# Designing a minibinder against an Aureobasidium GSKIP domain-containing protein

The target was a GSKIP domain-containing protein from Aureobasidium, possibly one domain of it: MTYEPPEGTVLPTNTFASDLAEISGIRDQILANGFALFPDRSTIEVIVMSAEFPETGWYGARLVDISDRHLLLGRQFAQAVPEALGQLLQETCDAIRDSYLLQNYRSLYPSLT

The starting minibinder was: SSSAYSVTQIVNKNPDGILTITLILKPNKDAPELSEEEFEKVARKLKDAFIALASDSDVTVDTVYEALQKVVDNV

Backbone model:
């Protein structure tokens, strides 16, 4: 399937594609983890919240359910968007690990639940 | 309401697939001038409220936006 960006998208033909691919790759992994964490939600997205007139360094990446605009995951801030996305990615990885650890513990020791 | 500024929300879908939500502090019509010091104080209160709200559970994007408008209204 051929990707075509939406009208009005600014994609340089010969330069910044690697920066866009890096950010898009981080976003895609966050979404994959999000669908695993929240399988009952069908409209999960990754958002970045910021303010135009702030001191520098408070970008907040969040996982959101677009259908009700509920914030699902993300509690940290960073001084740049890629760092904020990395923080959110790490939070999703930690949550998955904790979920697997709980499931395995219950499977091995069901009498303790 | 009666403040010199209001908080507006701009939503963009960037080429990288990220949905950005930017909160903009705009002067209201006929707003009196604020000094740079007064504007920076408002911006700091806005930043502190944003951080506090984004650390809360069981919130929505709309709740964060409405609370930030209240912060600006009470300056």

All structures and outcomes here were computed rather than measured, so experiments might tell a different story.

Mutant 1. p.Leu23Tyr with p.Ile24Glu: a much better predicted binder. On the binder's second strand, Tyr23 kept the backbone hydrogen bonds to target Ser50 and Glu52 and traded packing on Ala51 for Met49 and Phe53. Its aromatic ring plausibly suited those hydrophobic neighbours, whereas binder Glu24 put a like charge near target Glu52. Neither substitution was tested alone, and together they formed the new parent.

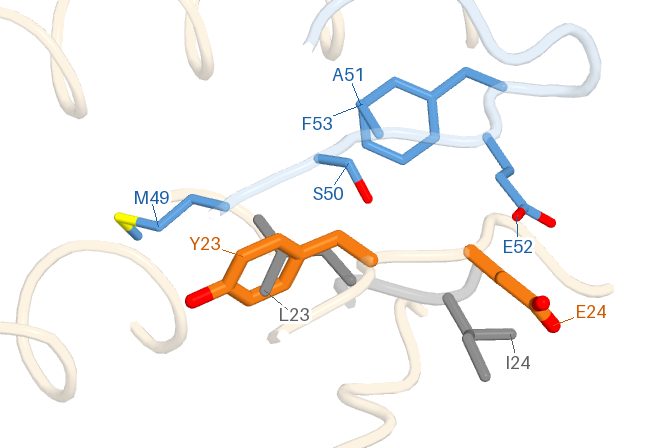
p.Leu23Tyr and p.Ile24Glu beside target Met49, Glu52 and Phe53, with old side chains gray, new ones orange and target residues blue. In every panel, a dashed line is a polar contact in that particular model; some don't hold up in repeat predictions, and the text doesn't count them.

Mutant 2. The call for p.Phe39Leu with p.Val64Thr was that predicted binding went down. In the binder's first helix, Leu39 lost phenylalanine's contact with target Pro54. In the second, Thr64 still touched target Met49, but brought a hydroxyl to a greasy contact. Either could have hurt, and the parent stayed.

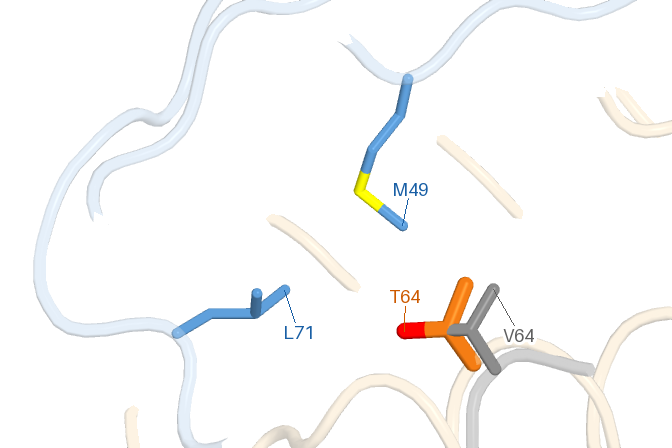
p.Val64Thr beside target Met49 and Leu71.

Mutant 3. The p.Leu19Lys and p.Ala54Gly mutant was expected to bind more weakly than the parent. Binder Lys19 kept its backbone pairing with target Val48 but lost leucine's packing against Ile47. In the first helix, Gly54 gave up contact with target Phe77 and a backbone hydrogen bond to Arg62. Both substitutions were dropped.

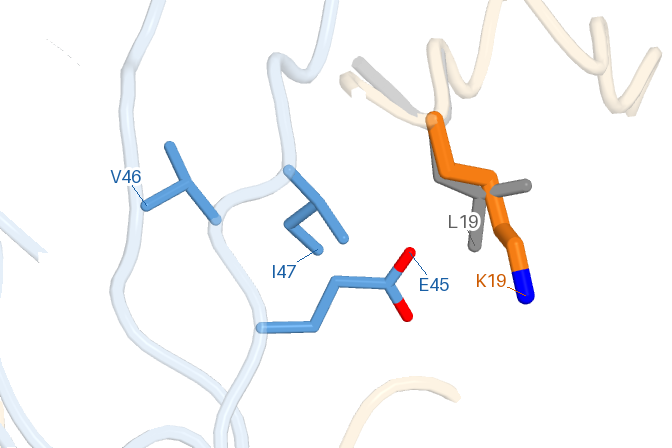
p.Leu19Lys beside target Glu45, Val46 and Ile47.

Mutant 4. Predicted affinity for p.Ala43Val with p.Leu68Val: severely compromised. Binder Val43 reached target Trp58 as well as Phe53, while Val68 lost a faint touch on Phe53. Binder Tyr23 also came off target Phe53, and binder Phe50 off target Met49 and Ser50. Extra bulk at 43 may have displaced better packing, and the pair was discarded.

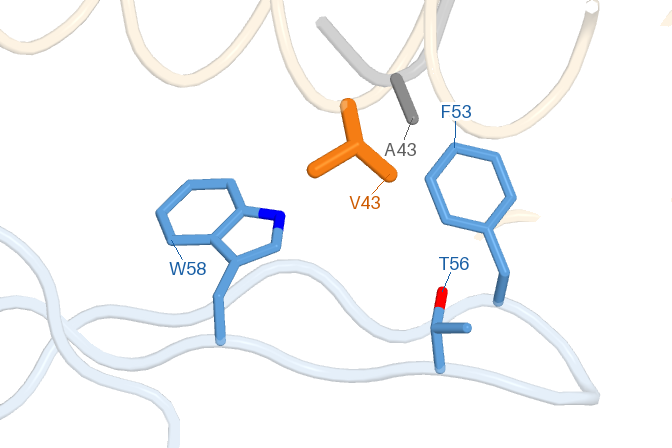
p.Ala43Val near target Phe53, Thr56 and Trp58, with the old binder laid onto the new pose.

Mutant 5. If tested, p.Gly17Leu with p.Lys47Arg was expected to come out behind the parent. Binder Leu17 kept the backbone hydrogen bond to target Arg27. Binder Arg47 stayed against target Trp58, adding Phe53 and a salt bridge to Glu55. Those gains did not explain the decline, though contacts with target Pro54 and His70 disappeared elsewhere. The parent stayed.

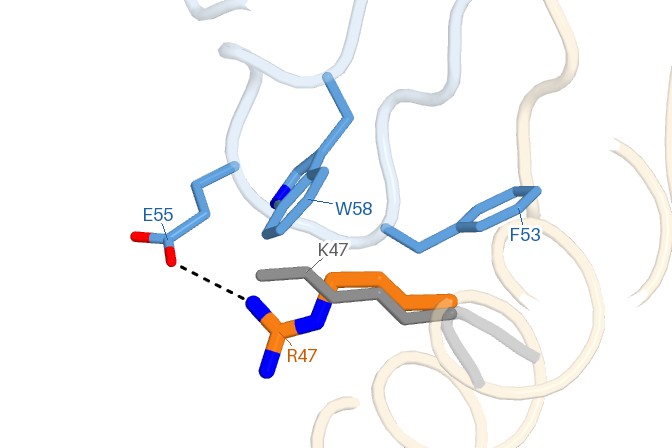
p.Lys47Arg beside target Phe53, Glu55 and Trp58.

Mutant 6. p.Val11Tyr, p.Pro15Glu and p.Asp16Leu: essentially no change in predicted binding. Binder Tyr11 gained a hydrogen bond to target Arg69. In the following loop, Glu15 grazed target Phe16 instead of Leu20, and Leu16 added target Ser24 to its contacts with Leu20 and Ile23. However, binder Ile18 left target Ile23, Val48 and Leu85, perhaps cancelling the gains. None was kept.

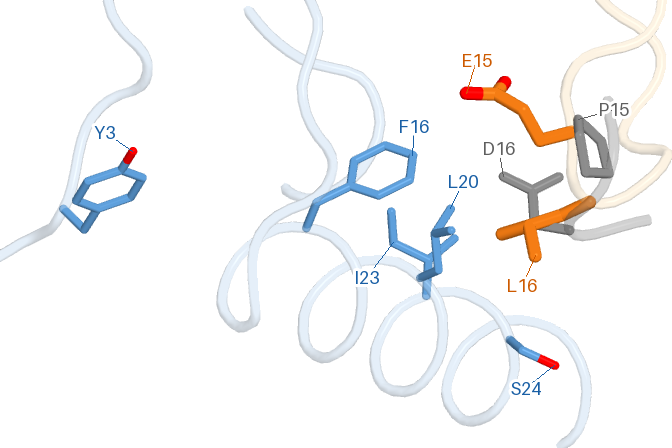
p.Asp16Leu and p.Pro15Glu near target Phe16, Leu20, Ile23 and Ser24.

Mutant 7. For p.Pro15Tyr with p.Asp16Ile, the call was that predicted binding fell sharply. The parent's loop had rested against target Leu20 and Ile23, but the mutant could not be placed reliably, leaving no new contacts to interpret. Since both positions had just tolerated substitution, these particular side chains may have distorted the loop. Both were dropped.

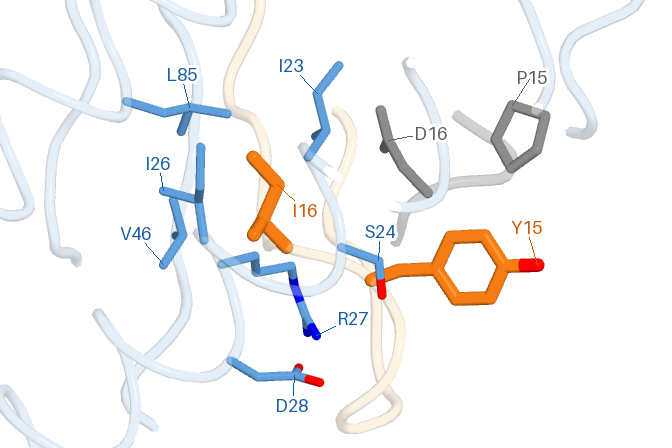
p.Asp16Ile and p.Pro15Tyr laid onto the parent's pose, near target Ile23, Ser24 and Arg27.

Mutant 8. The p.Ile18Thr, p.Ile21Val and p.Phe50Leu mutant was predicted to bind far more weakly than the parent. Binder Ile18 had nestled among target Ile23, Arg27, Val46, Val48 and Leu85; the smaller, polar threonine kept only Arg27 and Val46. Binder Val21 retained its backbone pairing and touched target Ile47. Binder Leu50 kept target Phe77 but exchanged Met49, Ser50 and Ala51 for Trp58. Lost hydrophobic packing was a plausible cause, and the parent stayed.

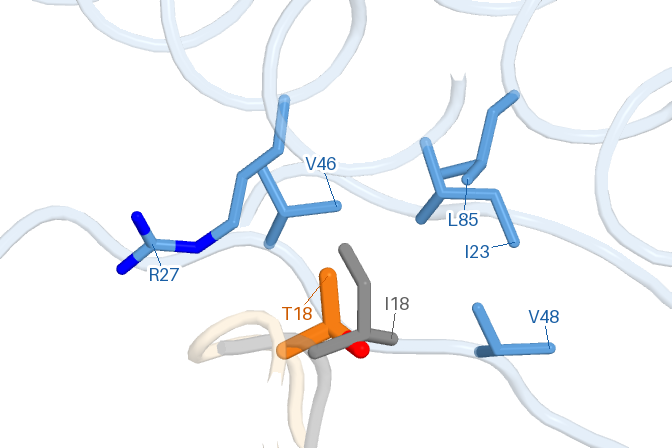
p.Ile18Thr among target Ile23, Arg27, Val46, Val48 and Leu85.

Mutant 9. Modelled affinity for p.Leu25Thr with p.Leu46Ala: compromised. The binder's leucines had pressed on target Phe53 from the second strand and first helix. Neither replacement held a steady contact, and binder Tyr23 lost that ring too, suggesting that Phe53 favored a hydrophobic surround. The pair was discarded.

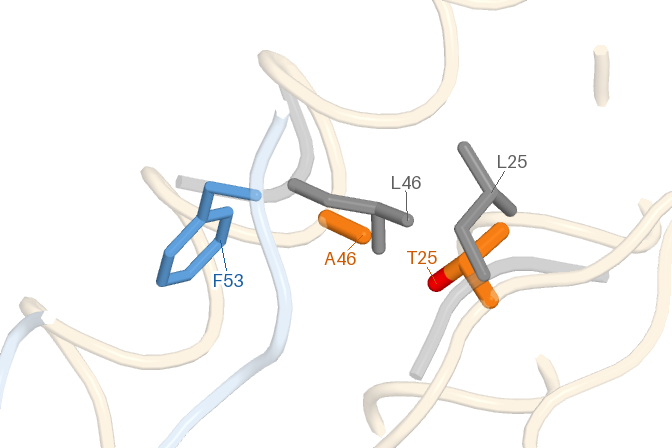
p.Leu25Thr and p.Leu46Ala beside target Phe53.

Mutant 10. In a test, p.Phe50Leu with p.Val59Ser would be expected to finish about level with the parent. Binder Leu50 held target Phe77 but lost Met49, Ser50 and Ala51. In a binder loop, Ser59 lost valine's packing on target Leu71 while preserving the backbone hydrogen bond. The lost contacts seemed dispensable here, but neither substitution was kept.

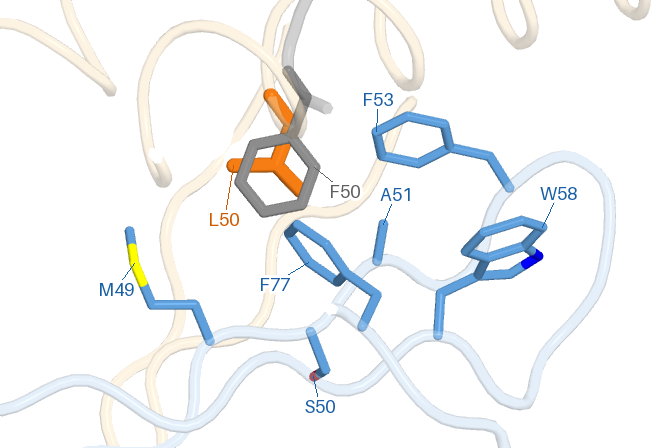
p.Phe50Leu near target Met49, Ser50, Ala51 and Phe77.

Mutant 11. p.Ala43Gly with p.Lys47Met: a better predicted binder. In the first helix, Gly43 only brushed target Phe53, where alanine had packed. Binder Met47 kept lysine's contact with target Trp58 and added Ala51 and Phe53. A flexible, uncharged chain probably suited this hydrophobic patch, and glycine may have made room for it. The mutant became the parent.

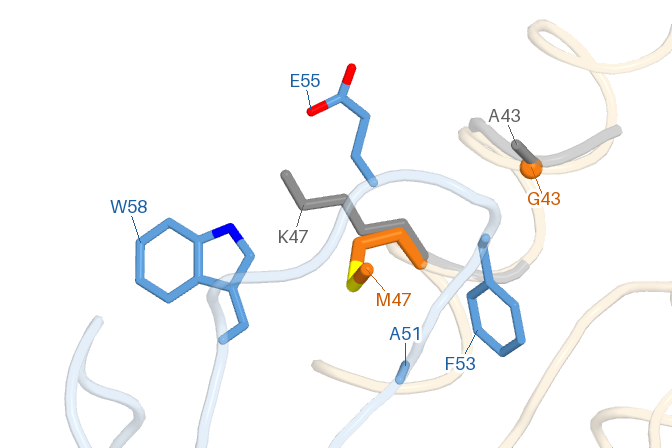
p.Lys47Met and p.Ala43Gly near target Ala51, Phe53 and Trp58.

Mutant 12. The call for p.Asp16Ser, p.Ile21Thr and p.Phe50Ile was that computed binding dropped steeply. In the parent, these positions had respectively touched target Leu20 and Ile23, paired with the target strand, and packed between that strand and target Phe77. No trustworthy pose emerged, so the cause remained unclear. All were dropped.

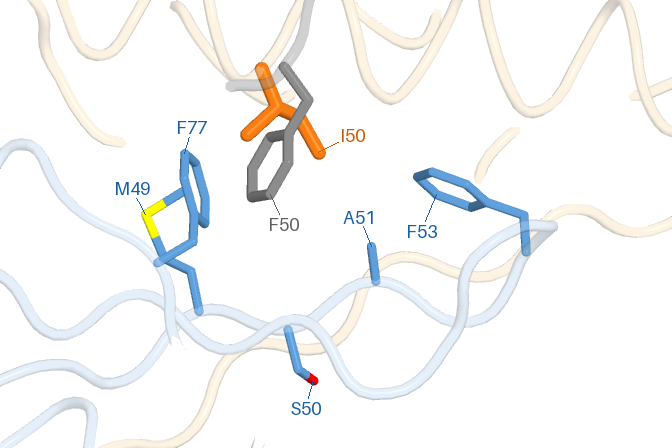
p.Phe50Ile near target Met49, Ala51 and Phe77.

Mutant 13. The p.Ile21Val, p.Pro27Arg and p.Val64Ile mutant was expected to bind more strongly than the parent. Binder Val21 kept its backbone bonds to target Val48 and Ser50 and gained packing on Met49. Binder Ile64, like valine before it, also touched Met49, while position 27 made no steady contact either way. A snugger fit around Met49 may have helped, although binder Met47 lost target Trp58. All were carried into the new parent.

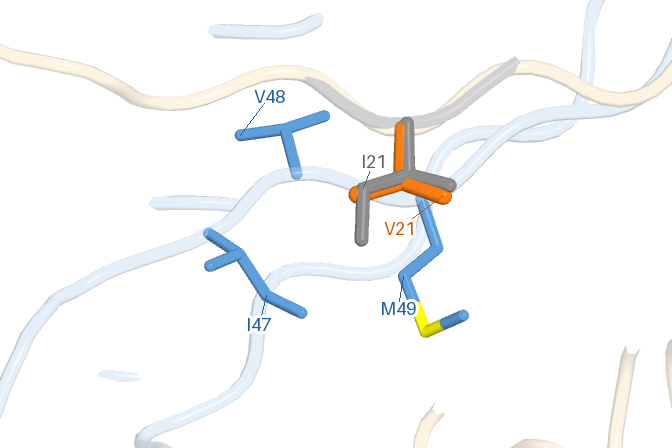
p.Ile21Val beside target Ile47, Val48 and Met49.

Mutant 14. Predicted affinity for p.Leu25Arg with p.Phe39Gly: essentially unaltered. Binder Arg25 preserved the backbone bond to target Glu52 and the packing on Phe53, presumably through a long aliphatic stem that threonine had lacked. Binder Gly39 lost target Pro54, suggesting that this contact mattered little. The parent stayed.

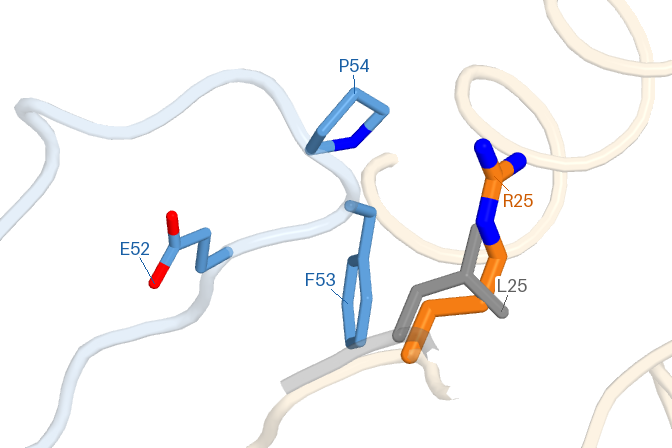
p.Leu25Arg beside target Glu52, Phe53 and Pro54.

Mutant 15. If tested, p.Lys13Arg with p.Val61Leu was expected to come out roughly level with the parent. Where lysine had made no steady contact, binder Arg13 formed a salt bridge with target Glu45 but approached the like-charged Arg27. Binder Leu61 kept target Arg69 and added Met49 and Leu71, while binder Val21 and Ile64 lost Met49. These trades may have balanced, and neither substitution was kept.

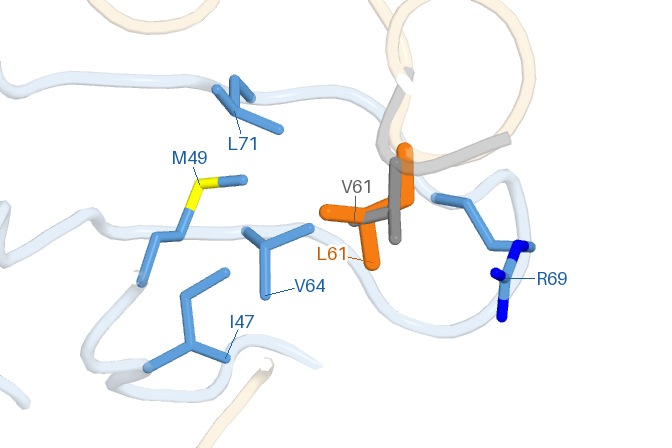
p.Val61Leu near target Met49, Arg69 and Leu71.

Mutant 16. p.Ile18Thr with p.Phe50Leu: a much worse predicted binder. Of isoleucine's partners, binder Thr18 retained only target Arg27. Binder Leu50 touched target Phe53 and Phe77 but left Met49, Ser50 and Ala51. Because Leu50 had been tolerated in mutant 10, albeit in another background, Thr18 was the likelier culprit. The parent stayed.

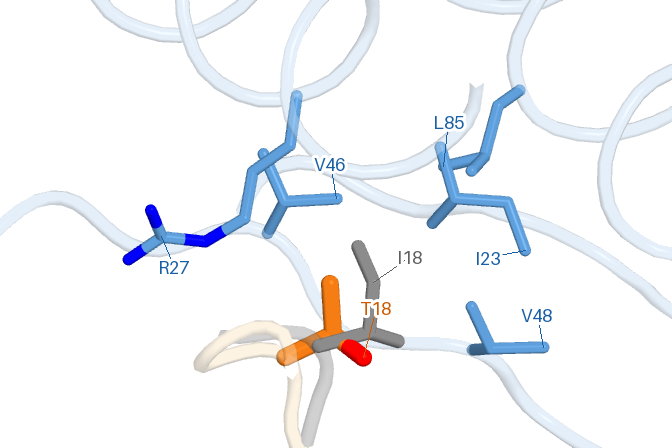
p.Ile18Thr among target Ile23, Arg27, Val46, Val48 and Leu85.

The best design overall was mutant 13, with a confidently modelled interface and far better predicted binding than the start. It carried p.Ile21Val, p.Leu23Tyr, p.Ile24Glu, p.Pro27Arg, p.Ala43Gly, p.Lys47Met and p.Val64Ile.

Its sequence was: SSSAYSVTQIVNKNPDGILTVTYELKRNKDAPELSEEEFEKVGRKLMDAFIALASDSDVTVDTIYEALQKVVDNV

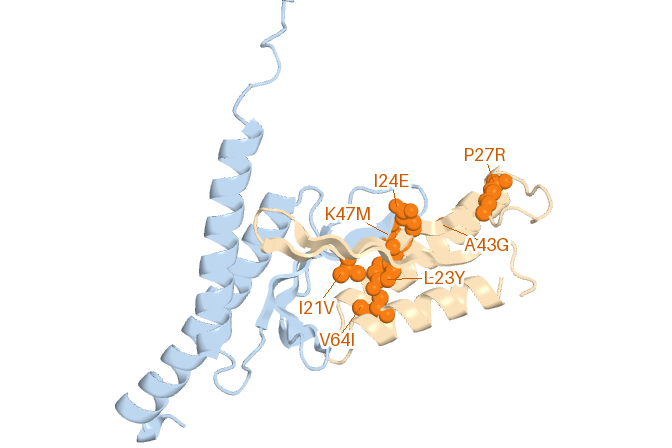
The final complex, with the target pale blue, the binder pale orange and side chains that differ from the start as orange spheres.

The predictions favored a binder strand whose backbone paired with target Val48, Ser50 and Glu52, supported by hydrophobic packing. Substitutions always came in groups, so individual preferences remained inferences. Binder position 18 appeared to need a substantial nonpolar side chain, such as isoleucine, against target Ile23, Val46, Val48 and Leu85, and binder Leu19 suited target Ile47. Target Met49 was best served by binder Val21, Tyr23 and Ile64, and target Phe53 by that same tyrosine plus side chains with hydrocarbon reach at binder positions 25, 46 and 47. Binder Phe50 and Ala54 covered target Phe77, while binder residues 59 to 62 held target Arg69 to Leu71 through backbone bonds and a salt bridge.

The predictions disfavored combinations that put threonine at binder position 18, 21 or 64, shortened 25 and 46, crowded 43 with valine, or placed tyrosine and isoleucine at 15 and 16. Mutants with new salt bridges brought no net gain; the favored ones kept the strand pairing and added nonpolar contact around target Met49 and Phe53.